A lone cysteine sits in the first helix of this target, a bacterial tetratricopeptide repeat protein, on a surface of small and oily side chains bordered by charged ones. A 93-residue minibinder lays two helices across that surface. Nothing here is measured in a lab: the structures are computed, and each effect is judged from the predicted interface.

Target sequence: MEQEAEQCFQRALDIARAQEAKTFELRAATSLARLWQRQGKRDAARALLAPLYAWFTEGFDTSDLQDAKRLLDDLS

Starting binder: SKKKKEEEEEEEEEEELEFLLELLLDLMDILKALLKYVKEELAKNKGNPPPVERRKAIIEAILELMDEFSDALDQVEEERRRRRRKRKKRKKN

The predicted pose of the binder on its target:
Amino acid sequence: MEQEAEQCFQRALDIARAQEAKTFELRAATSLARLWQRQGKRDAARALLAPLYAWFTEGFDTSDLQDAKRLLDDLS
Amino acid sequence: SKKKKEEEEEEEEEEELEFLLELLLDLMDILKALLKYVKEELAKNKGNPPPVERRKAIIEAILELMDEFSDALDQVEEERRRRRRKRKKRKKN
């Protein structure tokens, strides 16, 4: 179950990257990072999410970026 | 001690199932939004459209992923319903 979900998130990330859909890539990365955080993989979760969050220069009032920021603060 | 340990294990398993359910629902919402985005981007590319085969492959990959997640979601919900029925039986006794 959990490993299947992780693989599906990875595939969603790959599709979003190929489509240059940064907002959707961020949402998928945030969800996968939550899964990795629960698994104790804090370094991997941060490495996935931090560079993607840093790409954004606007839209910080949106729930997607706020969720990502909250998780990054928890991972730090 | 044995009964308390079993109750703690059941609560932990239920929390795990609830987390997994929320995670899968989030992913389904993401996939639905991504499919909509891809369809809209294809409509916008009138002057410089991507190849037909690439467009089909992207849509098919998203639809296939949604099918796989729908199956996983059904499995998690069935397990959760089964555990709720088991708890209700114990409360009746």

Every mutation is in the binder, and each variant is compared with the running best, initially the starting design.

What does E68D do, given that Glu68 in the binder's second helix forms a salt bridge with the target's Arg11? Predicted affinity stays about level, and the starting design remains the running best. Aspartate is one carbon shorter but carries the same charge and still reaches Arg11.

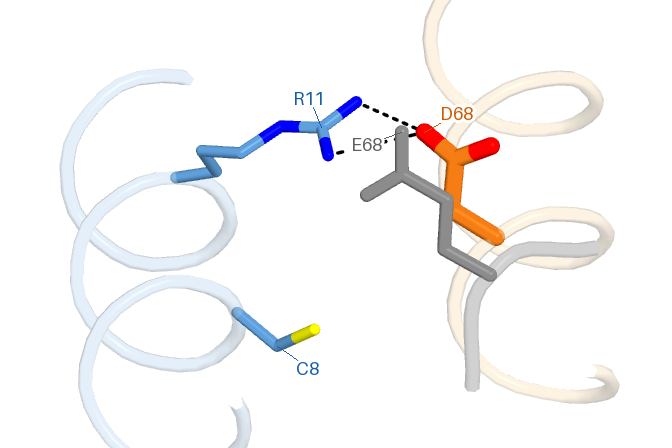
E68D near the target's Cys8 and Arg11, with the old side chain in gray, the new one in orange and target residues in blue. Here and below, any dashes link polar atoms that lie close in one sampled model; the text follows the consensus of the predictions, so the two can differ.

Next door, Phe69 rests against the target's Ala5 and Cys8, so how does F69M fare? Predicted affinity rises sharply, and this variant becomes the running best. Methionine touches only Cys8. Elsewhere, the binder's Phe19 and Glu79 pick up the target's Arg34 and Met1, respectively, while a few other contacts lapse. A flexible chain may let the helices settle better than a rigid ring does.

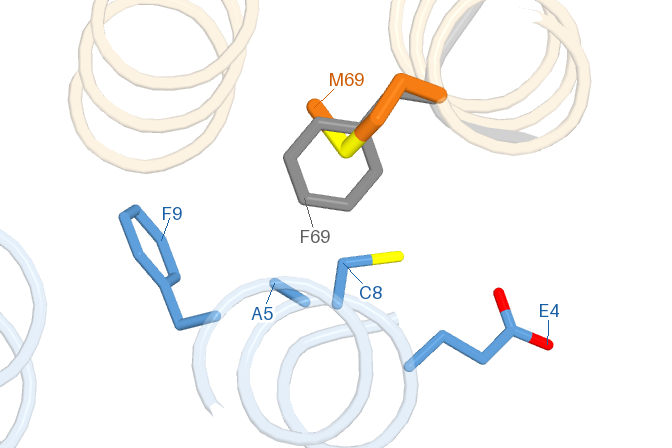
F69M with the target's Glu4, Ala5, Cys8 and Phe9.

With Met69 in place, what comes of E68D, again at the residue paired with the target's Arg11? The modelled interaction gets stronger, and the mutation is carried forward. The salt bridge persists, and the binder's Leu27 now meets the target's Ala12. The shorter acid may suit a subtly changed fit, a reminder that a mutation's effect can depend on its neighbours.

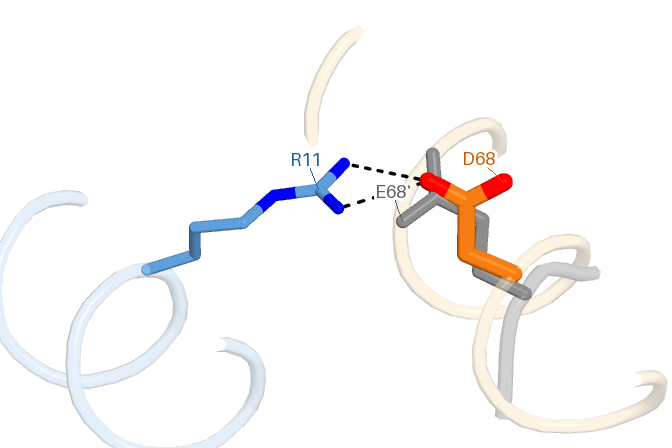
E68D beside the target's Arg11.

How does M69H affect the position where methionine leans on the target's Cys8? It is predicted to be very harmful. Histidine only grazes Cys8, and the binder's Leu27 loses Ala12, although its Leu34 gains Ile15. A stiff, polar ring is probably a poor partner for this largely nonpolar spot.

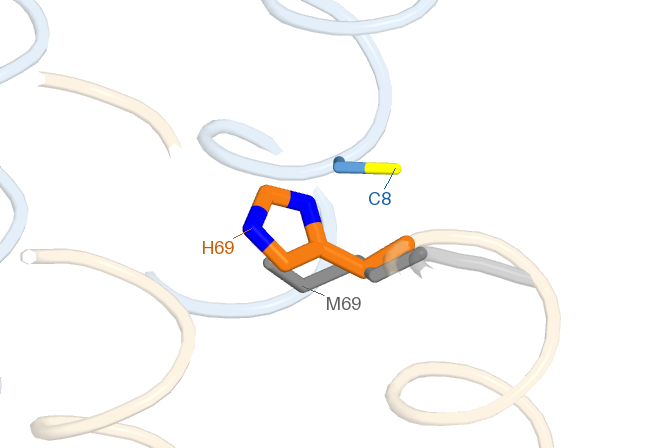
M69H beside the target's Cys8.

In the binder's first helix, Leu34 lies against the target's Ala16 and Phe24; what follows from L34K? Predicted affinity falls steeply. The complex is too uncertain for lysine's contacts to be read, but putting a charge into an oily patch is a plausible cause.

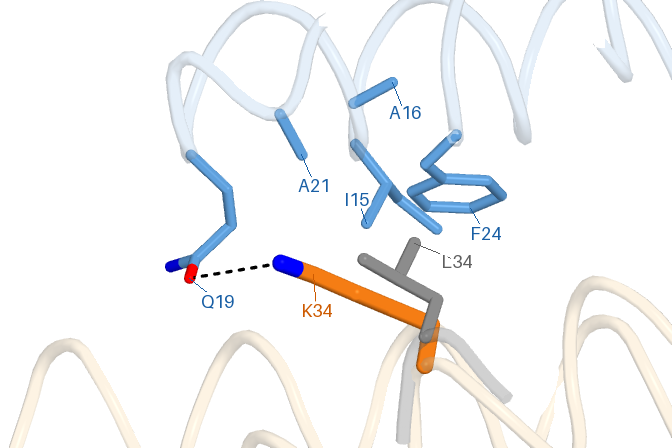
L34K with the target's Ile15, Ala16, Gln19, Ala21 and Phe24.

What about L34I, which offers the same Ala16 and Phe24 an isomer of leucine? It is predicted to destabilize the complex considerably. Isoleucine keeps Phe24 but misses Ala16, while the binder's Ile30 gains Ala28. Branching close to the backbone seems to put the bulk in the wrong place, so oiliness alone is not enough.

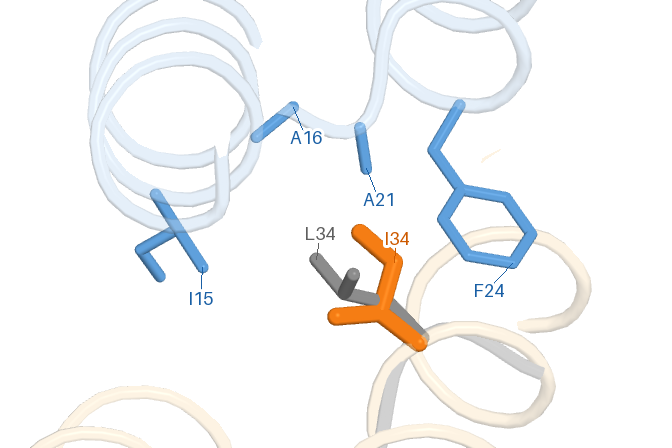
L34I with the target's Ile15, Ala16, Ala21 and Phe24.

Back at Met69 and its contact with the target's Cys8, what is the effect of M69W? The modelled interaction gets much weaker. Tryptophan hardly reaches Cys8, and the binder's Leu27 again loses Ala12. New contacts, including a hydrogen bond from the binder's Gln75 to the target's Glu4, do not compensate. All three rings tried here trail methionine, which suggests a need for a slim, adaptable chain.

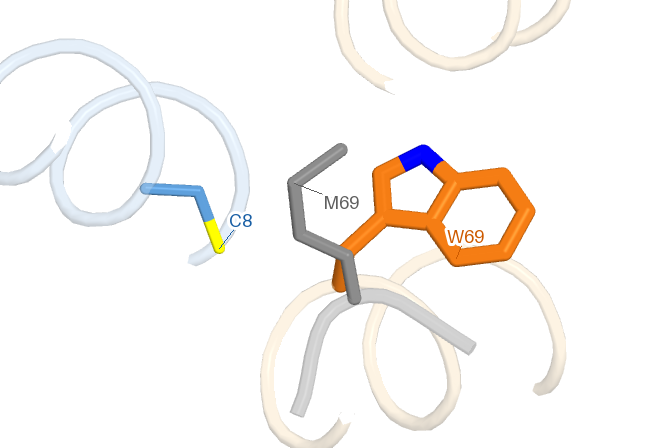
M69W beside the target's Cys8.

The binder's Leu23 nestles among the target's Phe9, Ser31 and Leu35, so where does L23F lead? Predicted affinity is far lower. No reliable arrangement of the complex emerges, leaving the ring's contacts unknown. It may simply be too large for the space leucine fills.

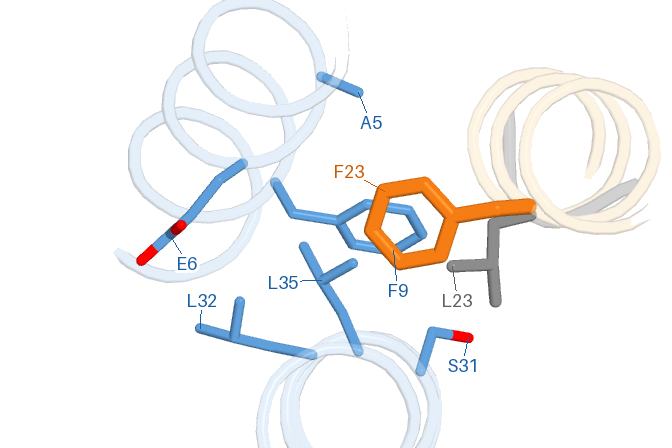
L23F with nearby target residues, including Phe9, Ser31 and Leu35.

And L23H, in that same hollow between Phe9, Ser31 and Leu35? This mutation is predicted to destabilize the complex greatly. The binder adopts a different pose, in which histidine has no consistent contact with the target. Ring shape and polarity may both count against it.

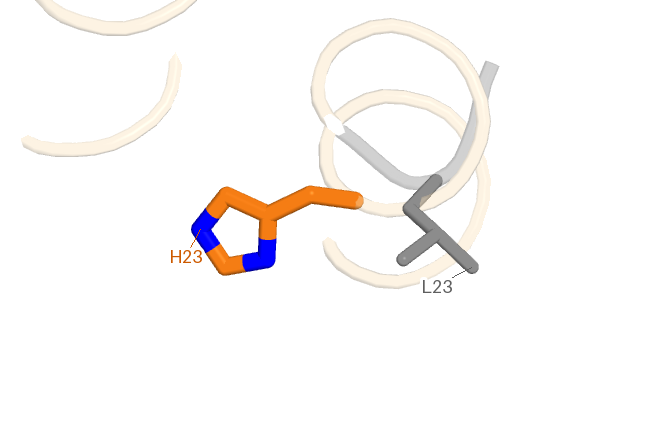
L23H, with the old binder laid onto the new pose and no target residue close enough to be drawn.

One helical turn earlier, Leu20 touches the target's Met1 and Ala5; what does L20I bring? It is predicted to be harmless but no improvement, so Leu20 stays. Isoleucine holds on to Met1 and trades Ala5 for Glu2. The end of the target's chain probably leaves room for either shape.

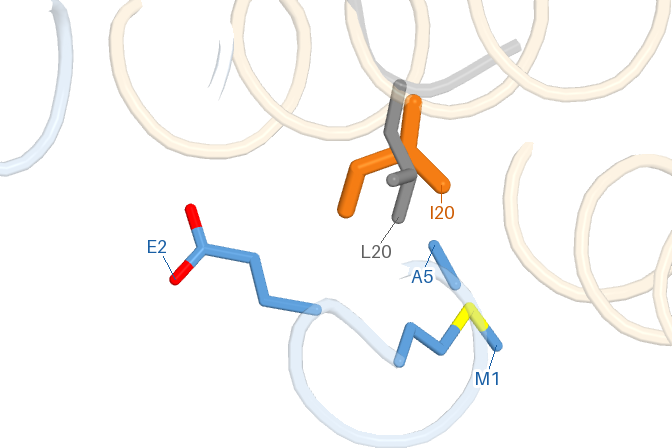
L20I with the target's Met1, Glu2 and Ala5.

What happens with Q75H, where the binder's glutamine only brushes the target's Met1 and Glu4? Predicted affinity hardly moves, and Gln75 is retained. Histidine is just as loosely engaged, though the binder's Ala72 now touches Glu4. This position appears to contribute little.

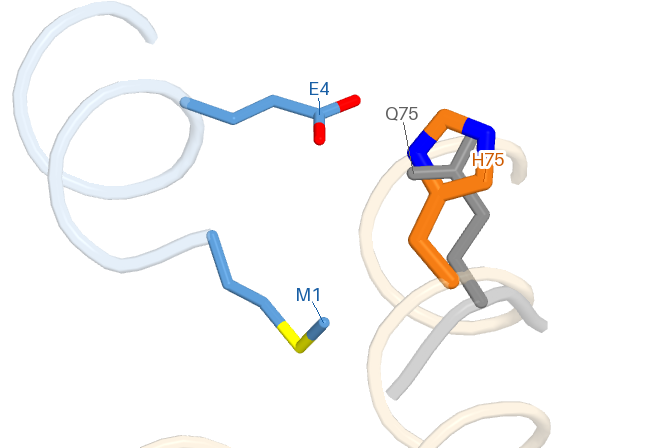
Q75H near the target's Met1 and Glu4.

Returning to Leu23, cradled by the target's Phe9, Ser31 and Leu35, how does L23I compare? The modelled interaction is about as strong as before, and the running best keeps leucine. Isoleucine lets go of Ser31 but preserves both hydrophobic partners. Set beside the two rings, this suggests that the hollow accepts aliphatic chains of leucine's size.

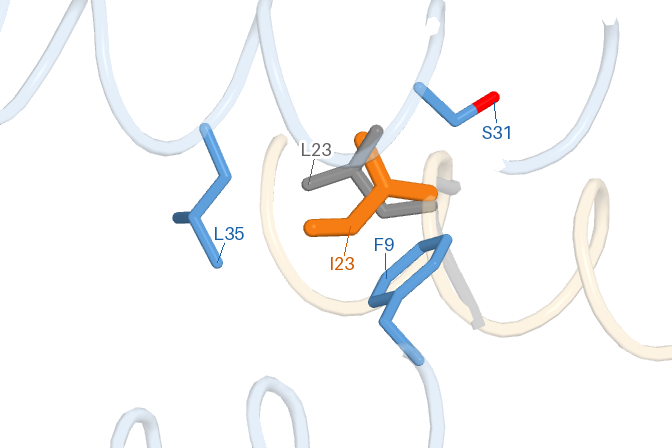
L23I with the target's Phe9, Ser31 and Leu35.

Ala72, in the binder's second helix, has no lasting contact with the target, so what does A72L change? It is predicted to be helpful and joins the running best. Leucine reaches the target's Glu4 and Ala5, apparently filling space that alanine leaves empty. Farther away, the binder's Tyr37 gains Gln19 and its Ile58 gains Ala18.

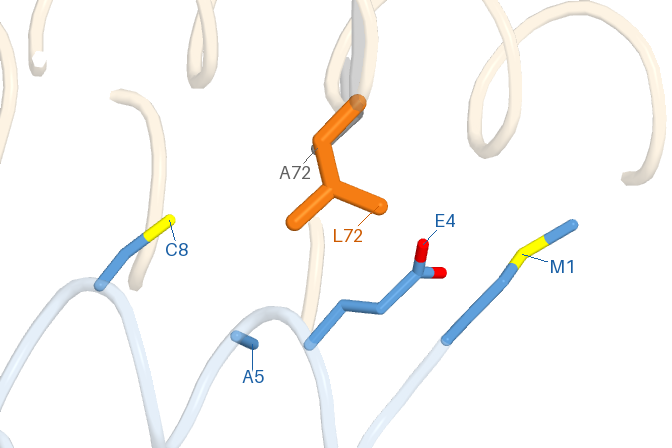
A72L with the target's Met1, Glu4, Ala5 and Cys8.

The binder's Glu16 lies along the target's Arg38 in a salt bridge, but also sits near the like-charged Glu2; how does E16T play out? Predicted affinity is essentially unchanged, and Glu16 stays. Threonine touches Glu2 and hydrogen-bonds to Arg38. Elsewhere, the binder's Arg54 bonds to the backbone of Ala18, and its Leu20 loses Ala5. Giving up an attraction and a repulsion together may roughly cancel.

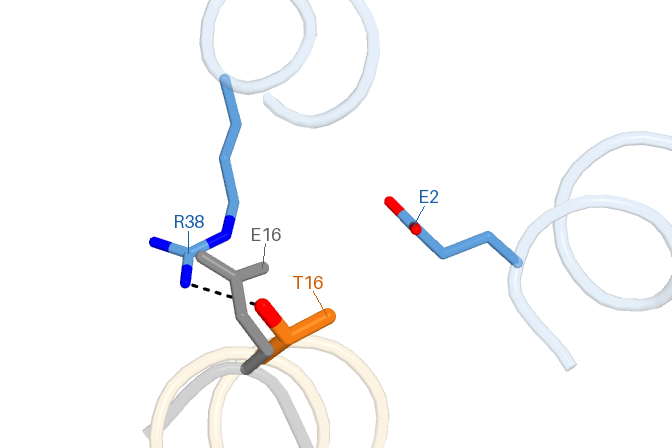
E16T with the target's Glu2 and Arg38.

What is the result of L72N, where leucine covers the target's Glu4 and Ala5? Predicted affinity falls a long way. Asparagine merely skims Glu4 and Cys8, and the binder's Leu20, Tyr37 and Ile58 each lose a contact. Its polar amide probably cannot replace leucine's hydrocarbon surface, despite the similar size.

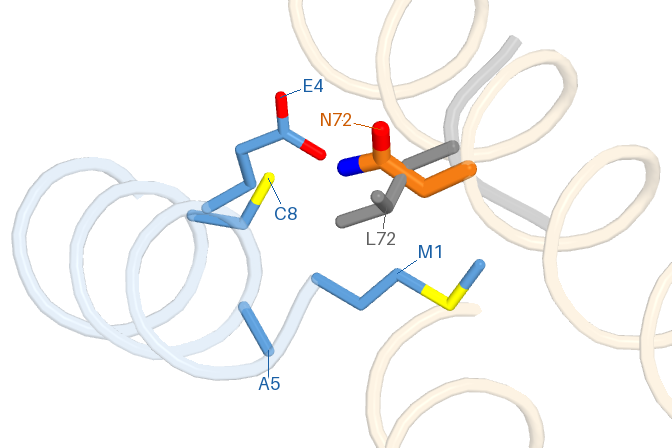
L72N with the target's Met1, Glu4, Ala5 and Cys8.

How does Q75K alter the binder's faint contact with the target's Met1 and Glu4? It is predicted to be neutral and is not carried forward. Lysine does form a salt bridge with Glu4, but an ion pair at an exposed edge may earn little, since water already satisfies both charges.

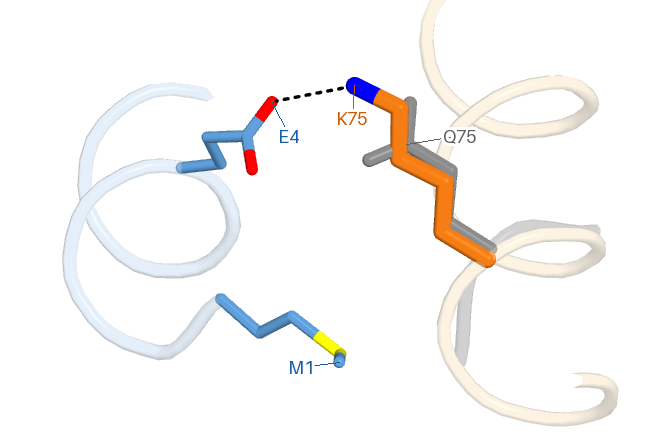
Q75K near the target's Met1 and Glu4.

In the binder's second helix, Ile62 presses against the target's Ile15; what does I62L make of that contact? Predicted affinity is much the same, so isoleucine remains. Leucine also meets Ile15, which seems to accept either shape. The binder's Leu31 gains Ala12 and its Arg54 bonds to the backbone of Ala18, while its Glu16 loses the salt bridge to Arg38.

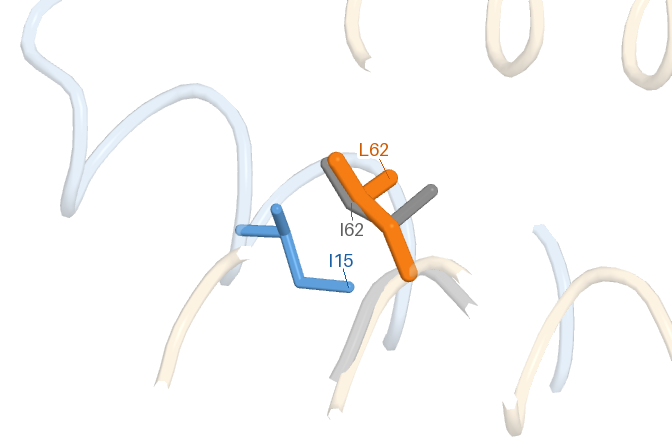
I62L beside the target's Ile15.

The best design overall carries E68D + F69M + A72L. Its predicted affinity is far higher than that of the starting design, and its interface is modelled with confidence.

Final binder: SKKKKEEEEEEEEEEELEFLLELLLDLMDILKALLKYVKEELAKNKGNPPPVERRKAIIEAILELMDDMSDLLDQVEEERRRRRRKRKKRKKN

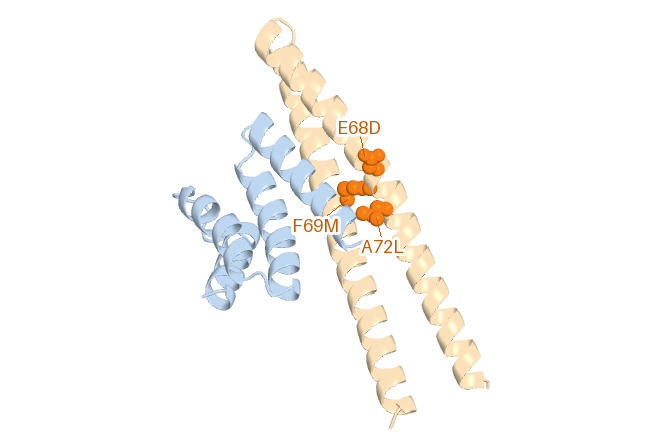
The whole final complex, with the target in pale blue, the binder in pale orange and the side chains that differ from the start as orange spheres.

For this target, the predictions favor closely fitted, nonpolar side chains along both binder helices. In the first, position 23 calls for leucine or isoleucine against the target's Phe9 and Leu35, and position 34 prefers leucine against Ala16 and Phe24. In the second, the best choices tried are methionine at 69 on the target's Cys8, leucine at 72 over Glu4 and Ala5, and, alongside that methionine, aspartate at 68 paired with Arg11. The binder's Phe19, Leu27 and Leu65 also make broad contacts, though no variant tests them.

There is more freedom at binder positions 20 and 62, which take leucine or isoleucine, and at 16 and 75, where the polar replacements tried make little predicted difference. The predictions argue against rings at 23 and 69, lysine or isoleucine at 34, and asparagine at 72.